Engineer: The target is a nitroreductase family deazaflavin-dependent oxidoreductase from Chloroflexota.

Target sequence: MRELTQAERDALGQPSPVDITTTGRRSRQPRRIEIWAHLIEDRIFITSSPGRRNWYANMLAQPDIVLHVKHGTKSDIPVTARPIIDPDERHATFDRIQNLSVYRSRMTLPIAQRIEGSCLVEITLRDA

Starting minibinder: SIEELYMFLMDFDSDKTIKFIEEYLKNGKKPSKDNPYSLEVGFSYDELLKIYERMKKYGDDDND

A model of the two together, with the target as the first chain:
């Protein structure tokens, strides 16, 4: 089982973005974008405000993606995306992100409004 | 800070955010209370332009 190195954990704990590479659902080409990933007790979550996201649709079609850590260290980490669908799990996860994120980026949307329609994914490390 | 604003804006749809920033830079429009892109007074034209260019280059891509 692959675990985060301390350097990777330190980088993911910083208030700075990562990249992800997904597989385009139509083109089947790699699509690398900049995004925010939330590290909470060694679990990694990606989320959005409500609405559709191309990165989310790509993850649904091909959940095996790459996480690129790029601040403090450089690491390309194979991960698998698990959409969080269950309402109770969604609420608990959004609450933790909002309470533990040092930057609390959702100043304009109460958690109840965010739970409905927002993309929420846990990414877990794949073995090589 | 500029990095915090950028990370906040990444949470939203990239195409809508880019369009909103374009309108703000062109016309000085402030977001409405129902607009999650509440860009506060205190960010300069140059700061917003840097965010705009970064989002166009690295933002969520619908060129699938």
């Amino acid at each position: 089982m692959r675990e985060l190195t301390q350097a990777e954990r330190d980088a993911l704990g910083q208030p700075s973005p990562v990249d992800i590479t997904t597989t385009g659902r139509r083109s089947r080409q790699p699509r690398r974008i900049e995004i925010w990933a939330h590290l909470i007790e060694d679990r990694i979550f990606i989320t959005s405000s409500p609405g559709r996201r191309n990165w989310y649709a790509n993850m649904l079609a091909q959940p095996d993606i790459v996480l690129h850590v790029k601040h403090g260290t450089k690491s390309d980490i194979p991960v698998t995306a698990r959409p969080i669908i269950d309402p109770d799990e969604r609420h608990a996860t959004f609450d933790r992100i909002q309470n533990l994120s040092v930057y609390r980026s959702r100043m304009t949307l109460p958690i109840a409004q965010r739970i409905e329609g927002s993309c929420l994914v846990e990414i877990t490390l794949r073995d090589a | 800070s500029i990095e915090e604003l950028y990370m906040f804006l990444m949470d939203f749809d990239s195409d809508k955010t880019i369009k909103f920033i374009e309108e703000y830079l062109k016309n000085g429009k402030k977001p409405s209370k129902d607009n999650p892109y509440s860009l506060e007074v205190g960010f300069s034209y140059d700061e917003l332009l840097k965010i705009y260019e970064r989002m166009k280059k690295y933002g969520d891509d619908d060129n699938d």

However plausible, all structures and binding outcomes here are computed, not measured.

The first round is Met7Tyr + Arg54Asn. Binder Met7 rests against target Pro15, Ser16, Pro17 and Trp36, while Arg54 forms a salt bridge with target Glu34. What happens?

Analyst: The variant ranks worse, so the start remains the parent. No reliable bound arrangement emerges. The lost charge pair or the bulkier ring could be responsible.

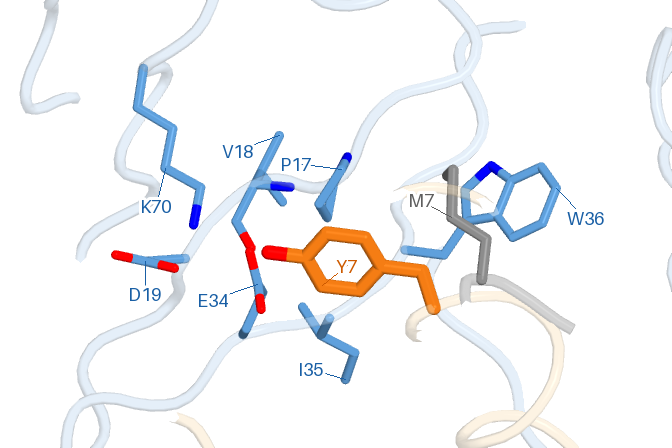
Met7Tyr on the parent's pose, with the old side chain gray, the new one orange and target residues, including Pro17, Glu34 and Trp36, blue. Here and below, any dashes link polar atoms that lie close in one sampled model; the description keeps to bonds found in a majority of the models.

Engineer: What about Met10Leu? This methionine in the binder's first helix lies against target Pro17, Glu34 and Ile35.

Analyst: Computed binding goes up sharply, and this becomes the parent. Leucine keeps those neighbours, while binder Tyr6 gains packing against target Pro17, and binder Tyr58 against Glu34. A branched, less flexible hydrophobic side chain probably fits this patch better.

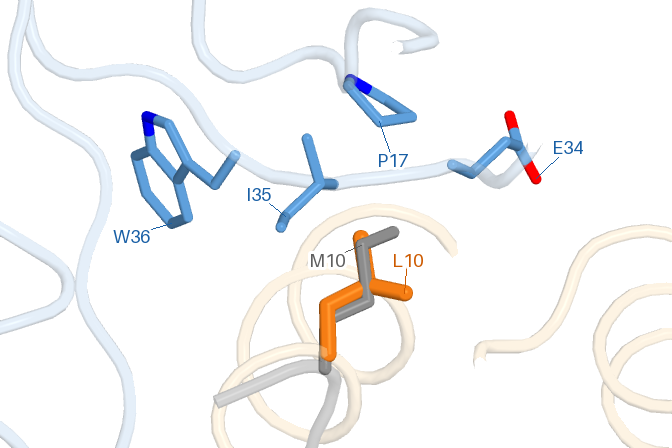
Met10Leu beside target Pro17, Glu34, Ile35 and Trp36.

Engineer: Next is Asp11Ser + Asp13Ser. Binder Asp11 contacts target Ser48 and Met107, hydrogen-bonds with Ser49 and Arg53, and pairs with Arg114. Asp13 only grazes target Arg52 and Arg53.

Analyst: It ranks far worse and cannot be placed reliably on the target. Removing negative charges beside these arginines is a likely cause, though neither swap is isolated.

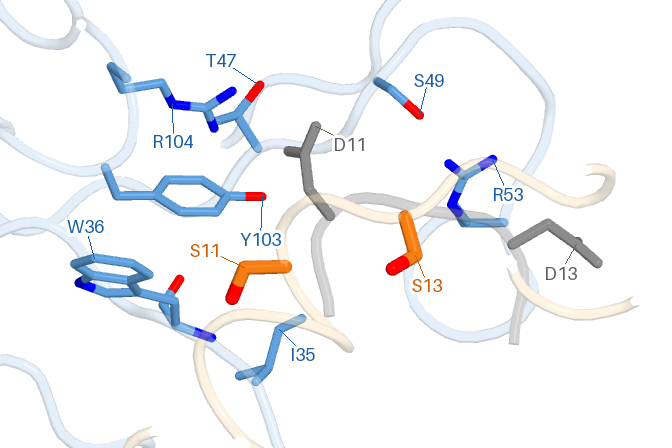
Asp11Ser + Asp13Ser on the parent's pose, near target Trp36, Ser49 and Arg53.

Engineer: And Met7His + Asn63Gln? Met7 lies along target Pro15 to Pro17 and Trp36. In the binder's tail, Asn63's backbone hydrogen-bonds to target Arg31.

Analyst: This is predicted to bind more weakly. His7 keeps Pro17 and bonds through its backbone to Trp36, but loses the other packing, and Gln63 only brushes Arg31. Either loss could matter.

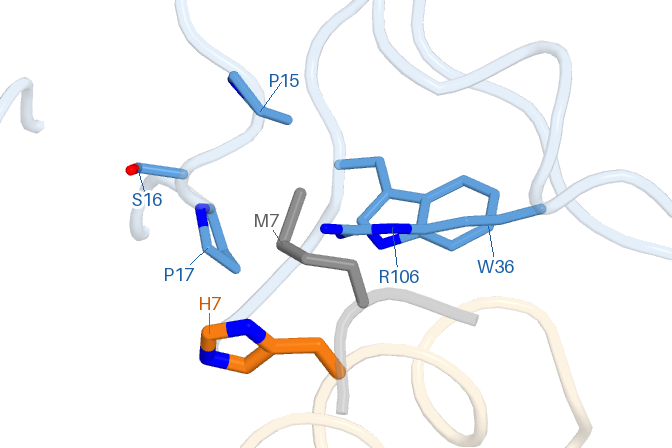
Met7His with target Pro15, Ser16, Pro17 and Trp36.

Engineer: How does Tyr52Lys + Asp61Ile fare? Tyr52, in the binder's fourth helix, has no lasting target contact, and Asp61's backbone bonds to target Asn54.

Analyst: It ranks better, and both swaps carry forward. Lys52 makes no steady contact either, and Ile61 merely skims Asn54, so the contacts don't explain the gain.

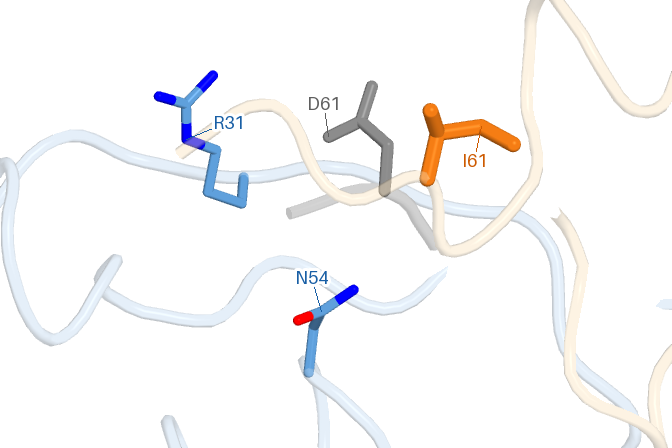
Asp61Ile near target Arg31 and Asn54.

Engineer: Then Glu40Ile + Arg54His. Glu40, in the binder's third helix, has no regular target partner, while Arg54 pairs with target Glu34.

Analyst: Computed binding goes up, making this the parent. His54 hydrogen-bonds to Glu34, and Ile40 stays out of the interface. Binder Met7 and Leu10 gain contacts with target Trp36, while some packing elsewhere disappears. The salt bridge appears dispensable, but neither swap can take the credit alone.

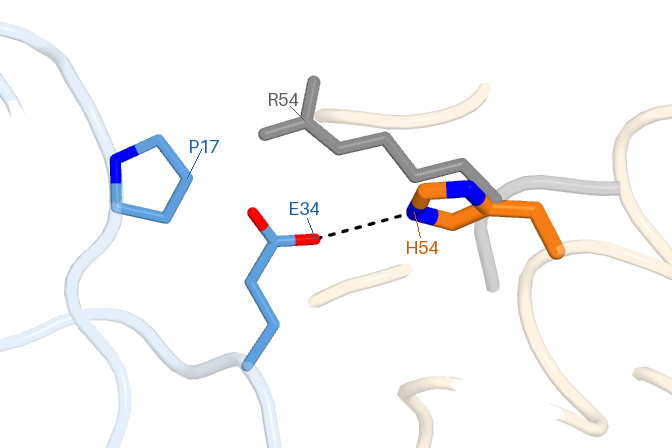
Arg54His with target Pro17 and Glu34.

Engineer: What of Leu39Thr + Gly59Trp? Binder Leu39 lightly touches target Thr108, and Gly59, at the start of the tail, grazes target Ile33.

Analyst: The pair is predicted to bind much more weakly. Thr39 loses its contact, and Trp59 still only grazes Ile33. Backbone bonds from binder Tyr58 to target Glu34 and from Asn63 to target Arg31 vanish. Glycine may permit a tail shape that tryptophan disfavours, although Thr39 could contribute.

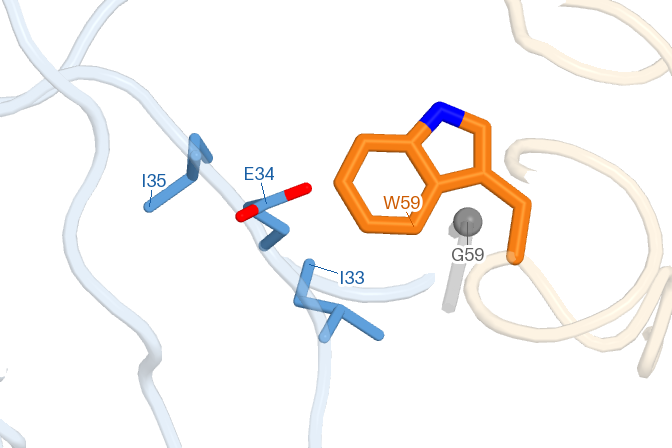
Gly59Trp beside target Ile33, Glu34 and Ile35.

Engineer: Now Gly59Trp + Asp64Gln. Gly59 sits by target Ile33. The binder's terminal Asp64 nestles against the target's Gly24 to Ser27 loop, hydrogen-bonding to its backbone and to Ser27, and pairs with Arg31.

Analyst: Computed binding goes down steeply. Neither new residue holds a steady contact. The loop's backbone amides and the nearby arginine probably favor a carboxylate over neutral glutamine. Still, Gly59Trp is shared with the previous round and could account for much of the drop.

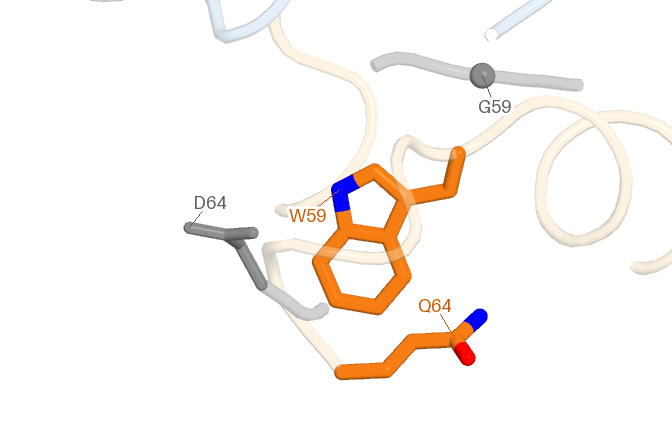
Gly59Trp + Asp64Gln, with the old binder laid onto the new pose and no target residue close enough to draw.

Engineer: What does Leu10Ser do alone? Leu10 now sits against target Pro17, Glu34, Ile35 and Trp36.

Analyst: That ranks worse. Serine retains only a faint contact with Trp36, and binder Tyr6 stops packing against Glu34. It seems too small and polar to fill leucine's place.

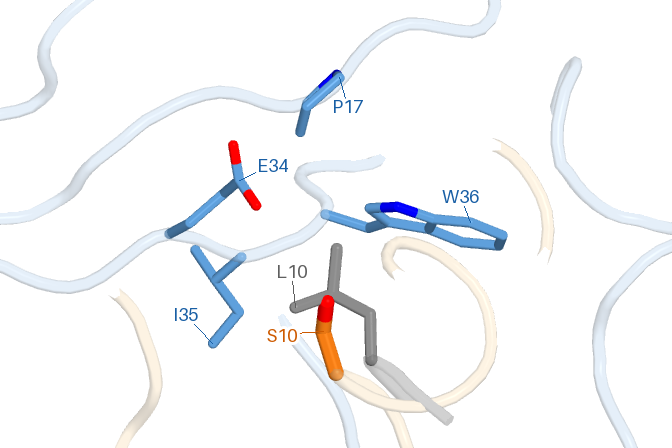
Leu10Ser among target Pro17, Glu34, Ile35 and Trp36.

Engineer: Consider Tyr6Leu + Asp11Pro. Binder Tyr6 leans on target Glu34 and hydrogen-bonds to it, while Asp11 engages target Ser48, Ser49, Arg53 and Arg114.

Analyst: Computed binding goes far down, and no dependable complex is predicted. Leucine lacks tyrosine's hydroxyl, while proline has neither a charge nor a backbone amide hydrogen and may distort the helix. Any of these could contribute.

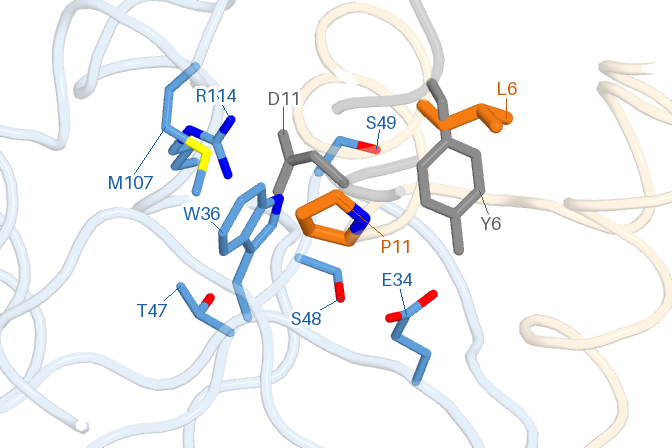
Tyr6Leu + Asp11Pro on the parent's pose, near target Glu34, Ser48, Ser49 and Arg114.

Engineer: And Leu39Ala, where the binder's leucine just reaches target Thr108?

Analyst: It ranks about the same, so the parent stays. Alanine has no steady contact, and binder Phe8 loses its packing against target Arg106. Leucine seems unnecessary here, which points further toward Gly59Trp in the earlier Leu39Thr pair.

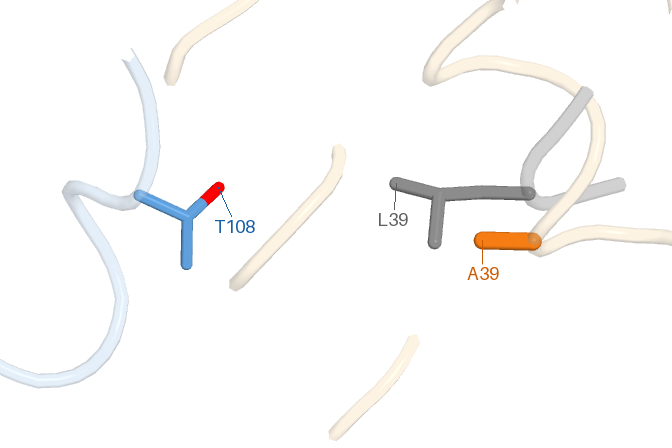
Leu39Ala near target Thr108.

Engineer: Next comes Met7Phe + Asp60Glu. Met7 contacts target Pro17 and Trp36. Asp60, in the tail, fits against target Ile33, Asn54 and Trp55, bonding to the backbone of the latter two.

Analyst: The variant is predicted to bind far more weakly, with no trustworthy placement. Glutamate keeps the charge, but its extra carbon may push the carboxylate out of register with that backbone. Phenylalanine's share is unknown.

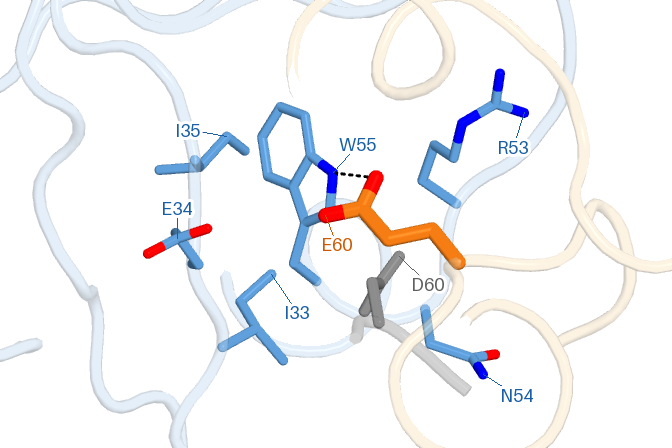
Asp60Glu with target Ile33, Asn54 and Trp55.

Engineer: How about Ile61Leu? The binder's isoleucine has only a glancing contact with target Asn54.

Analyst: Computed binding is essentially unchanged, and Ile61 stays. Leu61 bonds to target Arg31 through its backbone. Neither side chain packs closely, which may explain the tolerance.

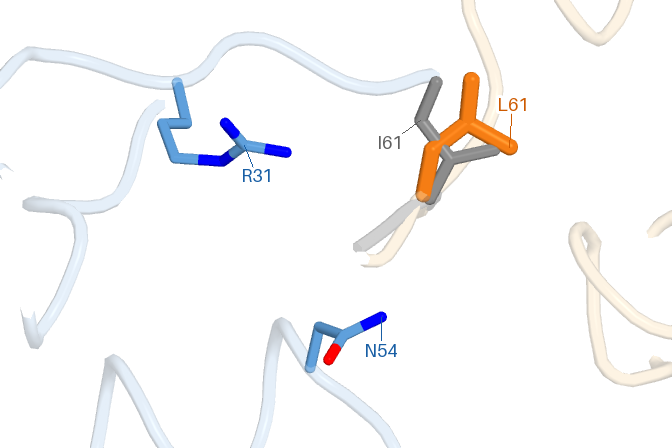
Ile61Leu near target Arg31 and Asn54.

Engineer: Then Leu10Gln + Asp62Tyr. Leu10 covers target Pro17 and Glu34 to Trp36, while the tail's Asp62 brushes target Arg26 and Asn54.

Analyst: This one ranks worse. Gln10 hydrogen-bonds to Glu34 and keeps Trp36, but gives up Pro17 and Ile35. Tyr62 lies against target Arg31 and makes a backbone bond to Asn54, while binder Asp64 rearranges its contacts. Lost hydrophobic packing would fit the Leu10Ser result, though the tail changes may also count.

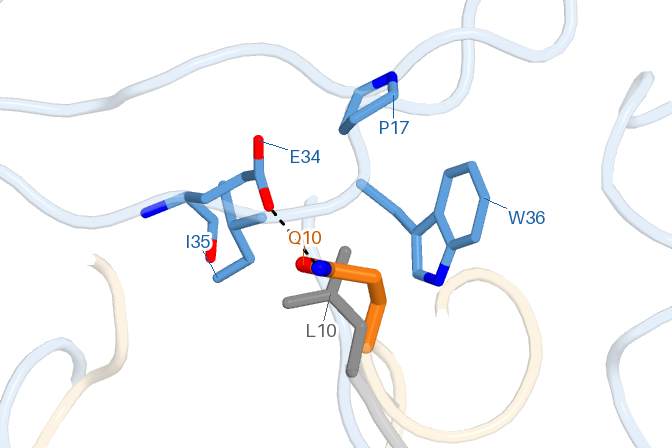
Leu10Gln among target Pro17, Glu34, Ile35 and Trp36.

Engineer: What happens with Phe8Ala? That ring, on the binder's first helix, rests on target Ser105, Arg106 and Thr108.

Analyst: It ranks about level with the parent, which is kept. Alanine retains just a light touch on Thr108, so the ring's packing apparently adds little overall.

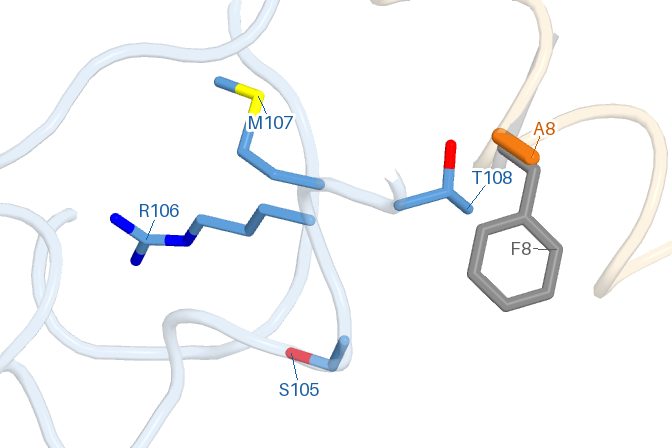
Phe8Ala beside target Ser105, Arg106 and Thr108.

Engineer: And Asp13Tyr? This aspartate, in the loop after the binder's first helix, only skims target Ser49, Arg52 and Arg53.

Analyst: Computed binding goes down a long way. Tyr13 grazes Arg53, and binder Asp11 loses its backbone bond to that arginine, despite new packing elsewhere. Asp13 may supply useful charge near the arginines or help position Asp11, or tyrosine may simply be too bulky.

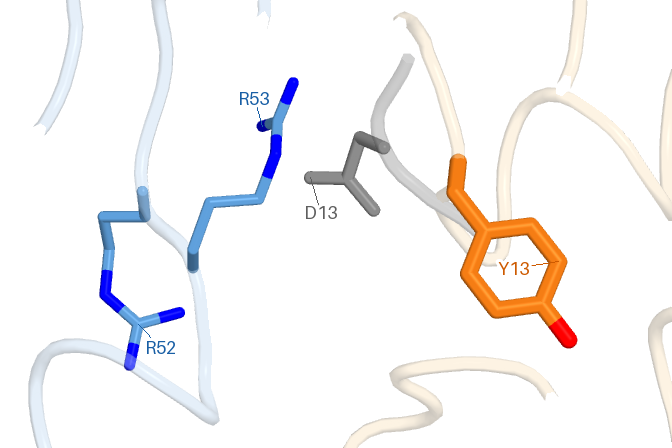
Asp13Tyr near target Arg52 and Arg53.

Engineer: What about Met7Tyr + Asn63Gln? Met7 lies against target Pro17 and Trp36, with a backbone bond to the latter, and Asn63's backbone bonds to target Arg31.

Analyst: The ranking hardly moves, and the parent stays. Those contacts survive, Tyr7 also reaches target Arg106, and Gln63 adds packing and a hydrogen bond with Arg31. Tyrosine is tolerated here, hinting that Arg54Asn drove the first round's loss, although the parents and accompanying swaps differ.

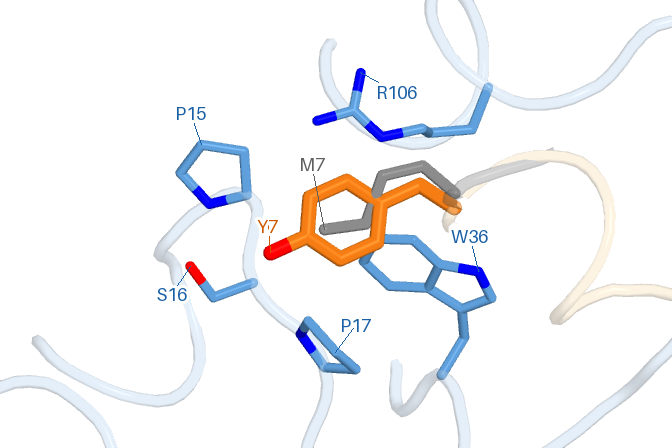
Met7Tyr with target Pro17, Trp36 and Arg106.

Engineer: Which design ranks best overall?

Analyst: The one carrying Met10Leu + Glu40Ile + Tyr52Lys + Arg54His + Asp61Ile. It ranks far better than the start, and its interface is confidently predicted.

Its sequence: SIEELYMFLLDFDSDKTIKFIEEYLKNGKKPSKDNPYSLIVGFSYDELLKIKEHMKKYGDIDND

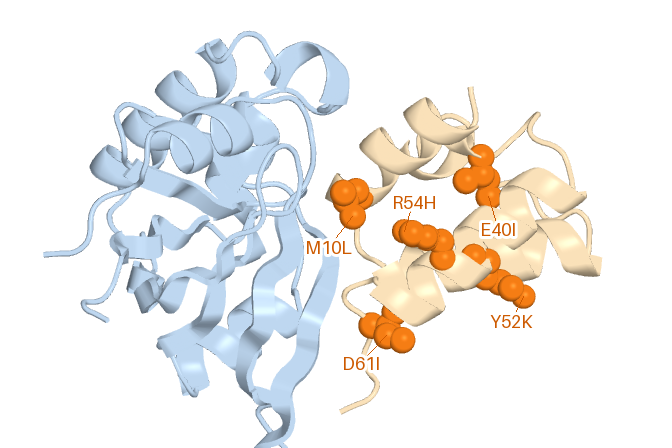
The whole final complex, with the target pale blue, the binder pale orange and side chains that differ from the start as orange spheres.

Engineer: So what does this target want from a binder?

Analyst: The predictions favor a compact hydrophobic contact flanked by acidic anchors. The clearest preference is leucine at binder position 10, against target Pro17 and Glu34 to Trp36. They also favor keeping the binder's aspartates: 11 by target Ser49 and Arg114, 13 near Arg52 and Arg53, 60 against the Asn54 and Trp55 backbone, and 64 in the Gly24 to Ser27 loop. Of these, only Asp13 is changed alone, so the others are less certain.

Target Glu34 appears to suit hydrogen-bonding partners, supplied by binder Tyr6, His54 and the Tyr58 backbone. Binder position 7 accommodates methionine or, alongside Gln63, tyrosine. Positions 8 and 39 tolerate alanine, and 61 accepts leucine. The predictions argue against polar residues at 10, bulk at Gly59, and neutralizing or lengthening the anchoring aspartates.